# Side-chain replacements in a minibinder for ribosomal protein uL23

The target is uL23, a protein of the large ribosomal subunit, from an archaeon of the Asgard group. The sequence used may represent one domain of it.

Target sequence: MRDPNLIVLGPVVTEASLDAVDNENKLTFFVARDANKNTIKWAVETLYDVVVEKVNTLILPDGRKKAFVRLAPEYSAADVATQLGIF

Starting minibinder, 86 residues: SLEEELRAELKRQYAPLLQRLRQRLRELRRQIKESTSEEERRRLKRQFKANKRAIVKSYAKIMDPGADPEEIRAQIAAAEEYLASQ

The two are predicted to dock like this:
């Protein structure tokens, strides 16, 4: 297994991504370009001790990969973000 | 690189502010959940939105390679004044 810190590279911090935390229980990250959705799910679950319900990804024009990570309902994306200091 | 060094310095400069903003956001989230008054809930939600904007502005400055030191100091001072008024 790769180091999950090499897969989840950092948070995406915008008004849209912060709104998604409260409205969709969703965290947004920059992730390794070659990481697939299952690898991203594993990395996020491993790093933050949560269950991930769904991962969506896209490739930005500059080549970076964003991941939109919705947590299972029993977990709070807001609490995870605040408690772990990721934003 | 110089950009990486500048970003690291900005992260250090913003760290105390971001910590306070995160703590305030957590408290506001709790107060909104516990509120039984619609008027108070609306007031708390306005503060919550302002607090989120301050967090976003802080990260935008950290990630902006052309950050002006005077703009940074002014933004930090304004955010600290906001927090002191809470």

The site joins two stretches of the target. One carries the loop residues Val13 and Thr14, then a helix where Leu18 and Val21 lie among the acidic Glu15, Asp19 and Asp22. The other supplies helical Ala78, Ala81 and Thr82 and the loop residue Phe87. The binder faces them with its first two helices.

None of these binders has been made or assayed; all structures and outcomes are predictions. Each candidate is built from, and compared with, the best design so far, called the incumbent.

## R29W + R53E

The calculation strongly disfavors R29W + R53E. In the incumbent, Arg29 on helix 1 forms a salt bridge with target Asp22 and rests against Ala78, while Arg53 on helix 2 pairs with target Glu15. The candidate has no reliable placement. Removing both positive charges and setting an acid near Glu15 plausibly spoils the electrostatic match.

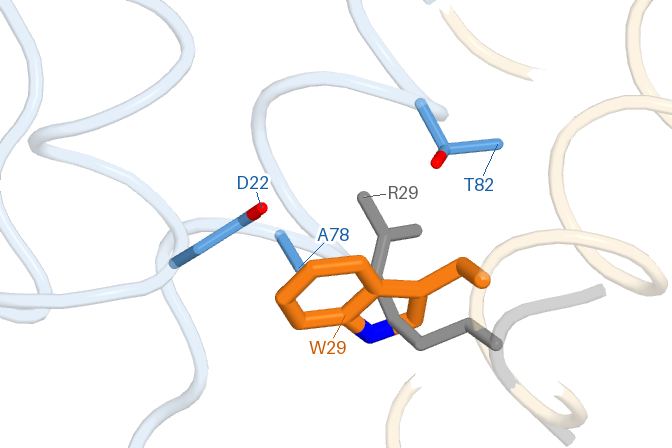
R29W near target Asp22, Ala78 and Thr82, with the old side chain gray, the new one orange and target residues blue. Each close-up shows one of several predicted models, with close polar atoms joined by dashes; the text counts only contacts that most of the models share.

## L25V + E39D + V56Y

L25V + E39D + V56Y is disfavored. Binder Leu25 and Glu39 have no persistent target contacts, whereas Val56 on helix 2 lies against target Thr14 and Glu15. A bulky tyrosine may crowd that spot, although the candidate's position is too uncertain to show it.

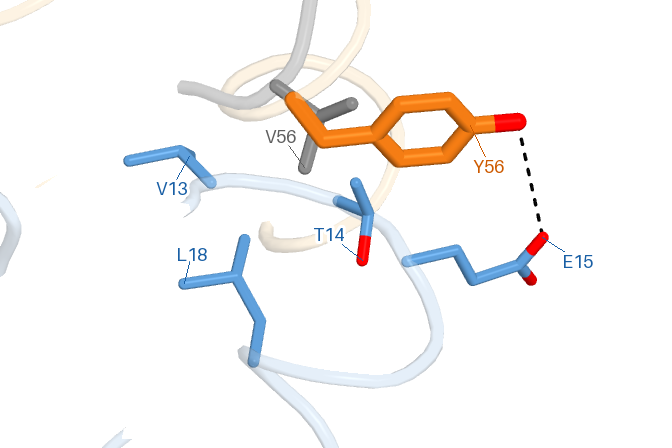
V56Y with target Val13, Thr14, Glu15 and Leu18.

## R53Y + Y59D

R53Y + Y59D is heavily disfavored. The first replacement removes the charge paired with target Glu15. The second, also on helix 2, substitutes a carboxylate for the ring covering target Val13. Either could be costly, and no dependable binding geometry emerges.

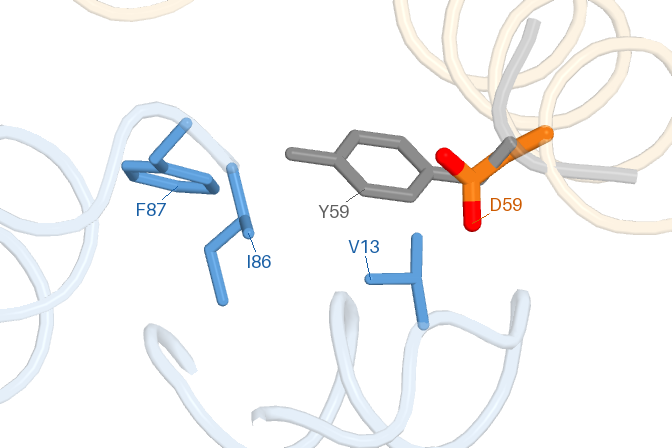
Y59D with target Val13, Ile86 and Phe87.

## R22Y + K52G

The calculation disfavors R22Y + K52G. Binder Arg22, on helix 1, leans on target Phe87 and hydrogen-bonds to its backbone. Binder Lys52, on helix 2, lies across target Leu18 and forms salt bridges with Asp19 and Asp22. Glycine can supply neither the packing nor the charge, a likely cost, though the new contacts are unresolved.

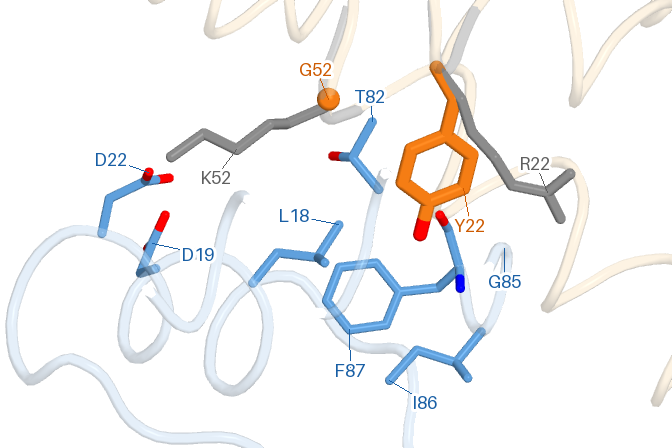
R22Y + K52G laid onto the incumbent's pose, near target Leu18, Asp19, Asp22 and Phe87.

## R22D + K52R

R22D + K52R is disfavored by a wide margin, and its docking is uncertain. Aspartate may be repelled by the terminal carboxylate of target Phe87, where binder Arg22 donates a hydrogen bond. Arginine at binder position 52 keeps the charge, but its broader tip may fit the target's aspartates less well.

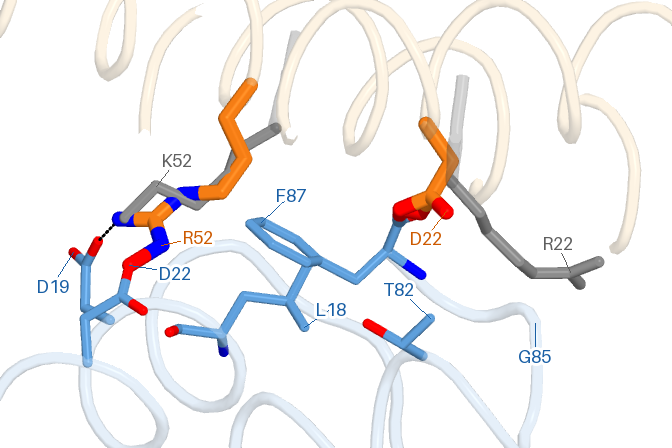
R22D + K52R with target Leu18, Asp19, Asp22 and Phe87.

## R22K + F48H + I55Q

The calculation strongly disfavors R22K + F48H + I55Q. On the incumbent's helix 2, Phe48 rests against target Asp22, and Ile55 grazes target Val13 and Leu18. Both positions become more polar, while lysine may not reproduce binder Arg22's hold on target Phe87. No trustworthy pose is available to clarify the loss.

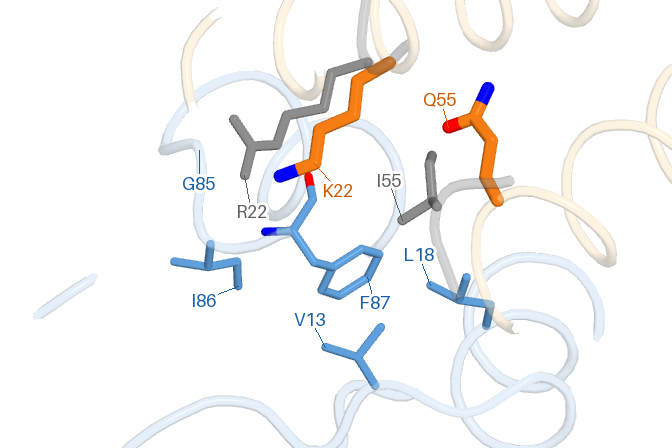
R22K and I55Q laid onto the incumbent's pose, near target Val13, Leu18 and Phe87.

## R22S + I32L

R22S + I32L is favored and replaces the starting design as incumbent. Serine gives up arginine's hydrogen bond and only brushes target Phe87, while binder position 32, on helix 1, has no lasting target contact before or after. The contacts do not explain the gain, but the hydrogen bond appears dispensable.

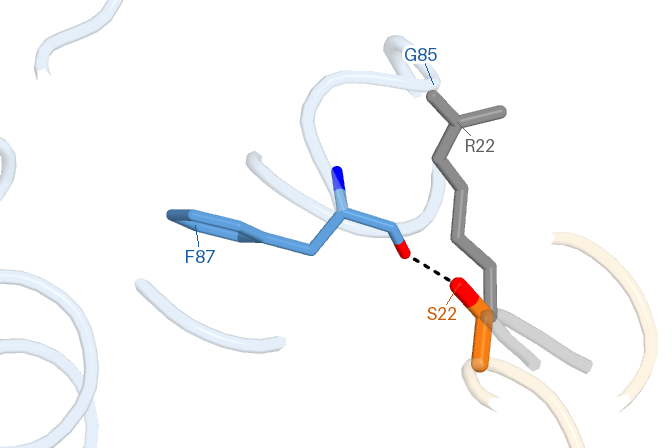
R22S with target Gly85 and Phe87.

## S22A + R26A

The calculation favors S22A + R26A, and both replacements are carried forward. Binder Ala22 touches target Phe87 as lightly as serine does. Shortening Arg26 on helix 1 reduces its contact with target Thr82, which gains a hydrogen bond from binder Arg29. The benefit may come from room for that bond, or from alanine's preference for helices.

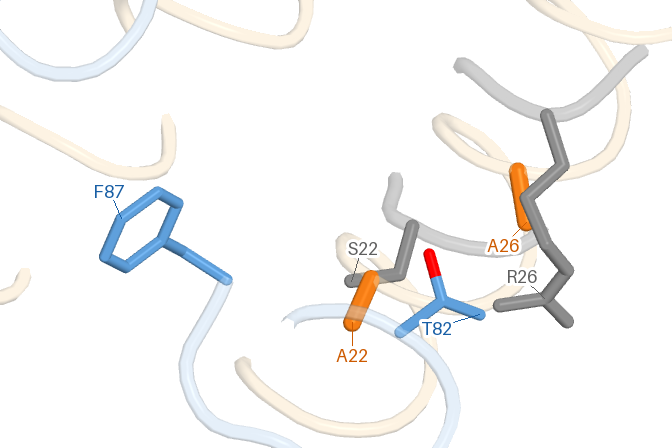
S22A + R26A with target Thr82 and Phe87.

## K52R + Y59I

K52R + Y59I is sharply disfavored and cannot be placed with confidence. The incumbent's Tyr59 covers target Val13 and hydrogen-bonds to the backbone of Ile86, a bond that isoleucine's side chain cannot make. Arginine may also disturb the fit of binder position 52 among target Leu18, Asp19 and Asp22.

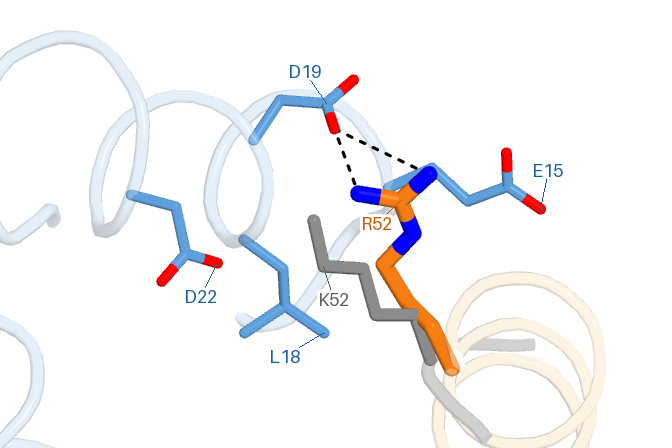
K52R with target Glu15, Leu18, Asp19 and Asp22.

## K52Q + Y59E

The calculation strongly disfavors K52Q + Y59E. Binder Gln52 still lies against target Leu18, but the salt bridges to Asp19 and Asp22 disappear. Binder Glu59 still meets target Val13, but loses the hydrogen bond to Ile86. Retained packing apparently cannot offset the lost polar contacts and a more negative surface facing an acidic site.

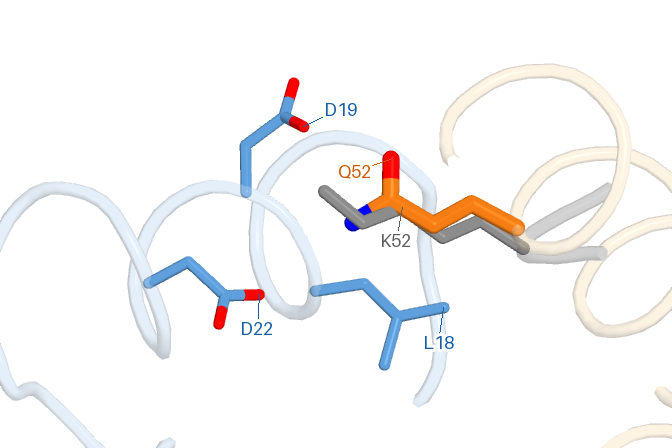
K52Q with target Leu18, Asp19 and Asp22.

## A22S + F48L

A22S + F48L is favored and becomes the incumbent. Binder Ser22 skims target Gly85 as well as Phe87, Leu48 makes less contact with target Asp22 than phenylalanine does, and binder Arg29 loses its hydrogen bond to target Thr82. These contacts leave the improvement unexplained.

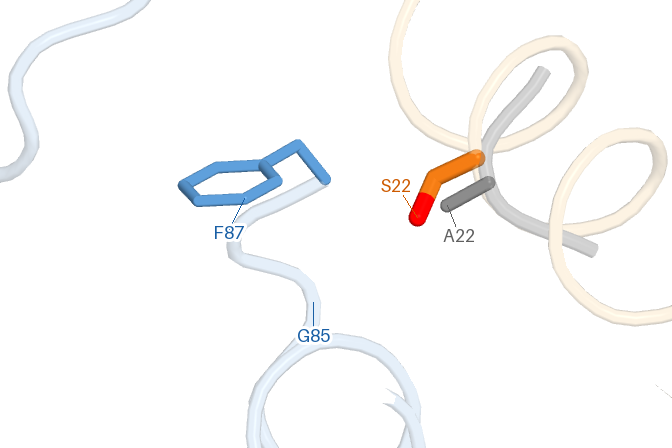
A22S with target Gly85 and Phe87.

## S22Y + R29Y

S22Y + R29Y is disfavored by the calculation. The binder shifts, bringing its Tyr22 against target Leu18, Ala81, Thr82 and Phe87, its Leu25 against target Leu18, and its Tyr59 against target Phe87. Binder Tyr29 hydrogen-bonds to target Asp19 and touches Asp22, but Asp22 loses its salt bridges to binder positions 29 and 52. Those ion pairs seem to matter more than the added packing.

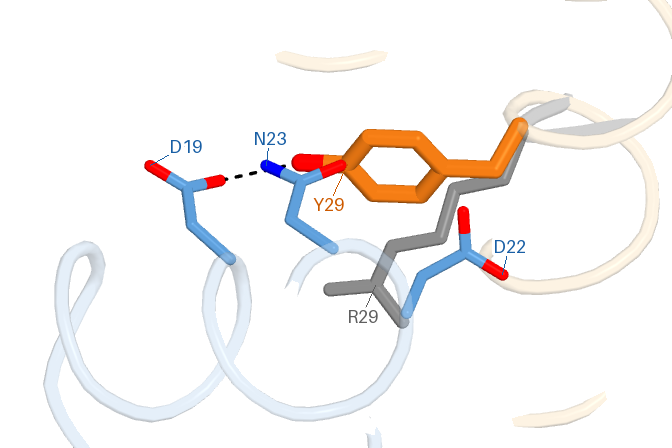
R29Y with target Asp19, Asp22 and Asn23, the old binder laid onto the new pose.

## K49Y + R53K + V56T

The calculation disfavors K49Y + R53K + V56T. Target Glu15 loses a glancing contact from binder position 49, and its salt bridge with binder Arg53 dwindles to a light touch from lysine. Binder Thr56 keeps target Thr14 and Glu15 but exchanges Val13 for Leu18. Lysine's shorter reach and threonine's polarity are both plausible causes.

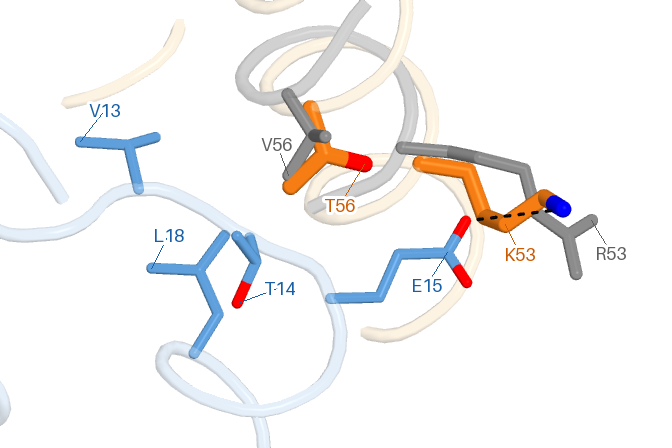
R53K and V56T with target Val13, Thr14, Glu15 and Leu18.

## L25R + V56A

L25R + V56A is disfavored. On helix 1, binder position 25 trades a faint contact with target Phe87 for a salt bridge to Asp22. Binder Ala56 retains target Thr14 and Glu15 but no longer reaches Val13. The extra ion pair may not repay the lost nonpolar contact.

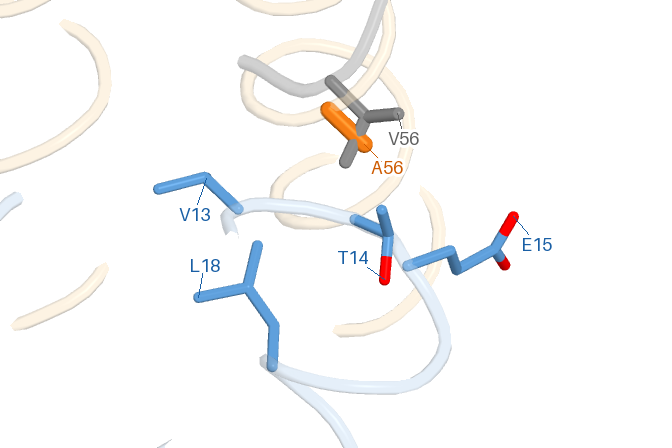
V56A with target Val13, Thr14, Glu15 and Leu18.

## Y14L + S22V + Y59H

The calculation favors Y14L + S22V + Y59H, making it the incumbent. Binder Val22 settles against target Phe87, which serine only grazes, and binder His59 keeps target Val13 while also reaching Phe87. Position 14, on binder helix 1, has no sustained target contact in either form. Better enclosure of Phe87 is a reasonable explanation, though no single replacement can take the credit.

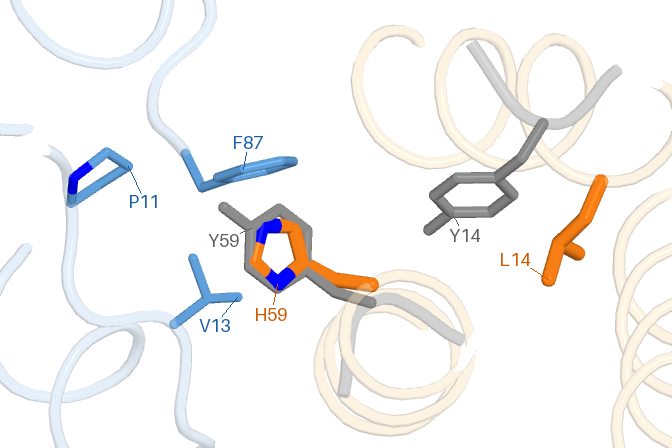
Y14L and Y59H with target Pro11, Val13 and Phe87.

## K52I + I55L + V56L

K52I + I55L + V56L is strongly disfavored, with no well-defined pose. Isoleucine cannot form binder Lys52's salt bridges to target Asp19 and Asp22. The leucines may also upset the fit of binder Ile55 against target Leu18 and Phe87, and of binder Val56 against target Val13, Thr14 and Glu15.

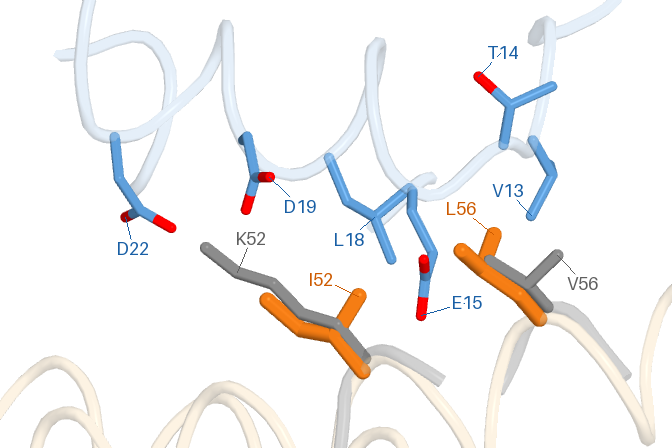
K52I and V56L laid onto the incumbent's pose, near target Val13, Thr14, Glu15, Leu18, Asp19 and Asp22.

## Y14L + R22V + R26A + I32L + F48L + Y59H

The best design overall carries these six replacements. The calculation strongly favors it over the start and predicts its interface with confidence.

Final sequence: SLEEELRAELKRQLAPLLQRLVQRLAELRRQLKESTSEEERRRLKRQLKANKRAIVKSHAKIMDPGADPEEIRAQIAAAEEYLASQ

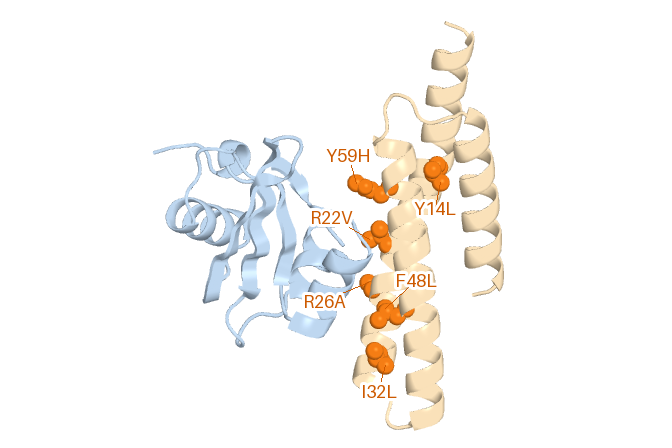
The final complex, with the target pale blue, the binder pale orange and side chains that differ from the start as orange spheres.

## What uL23 asks of a binder

The predictions favor positive charges matched to the target's acidic helix: binder Arg29 for Asp22, Lys52 for Asp19 and Asp22, and Arg53 for Glu15. Every candidate that replaces one of them is disfavored, even when the charge is kept, although each also carries other replacements.

They also favor compact packing around target Phe87, supplied by the binder's own Leu18, Val22, Ile55 and His59. Binder position 56 appears to suit valine, which spans target Val13 to Glu15, better than larger, smaller or more polar residues. A ring, histidine or tyrosine, is preferred at binder position 59 beside target Val13, while alanine suffices at 26 and leucine at 48.

The predictions argue against acids at binder positions 22, 53 and 59, against aromatic residues at 22 and 29, and against gaining contact area at the expense of the salt bridges.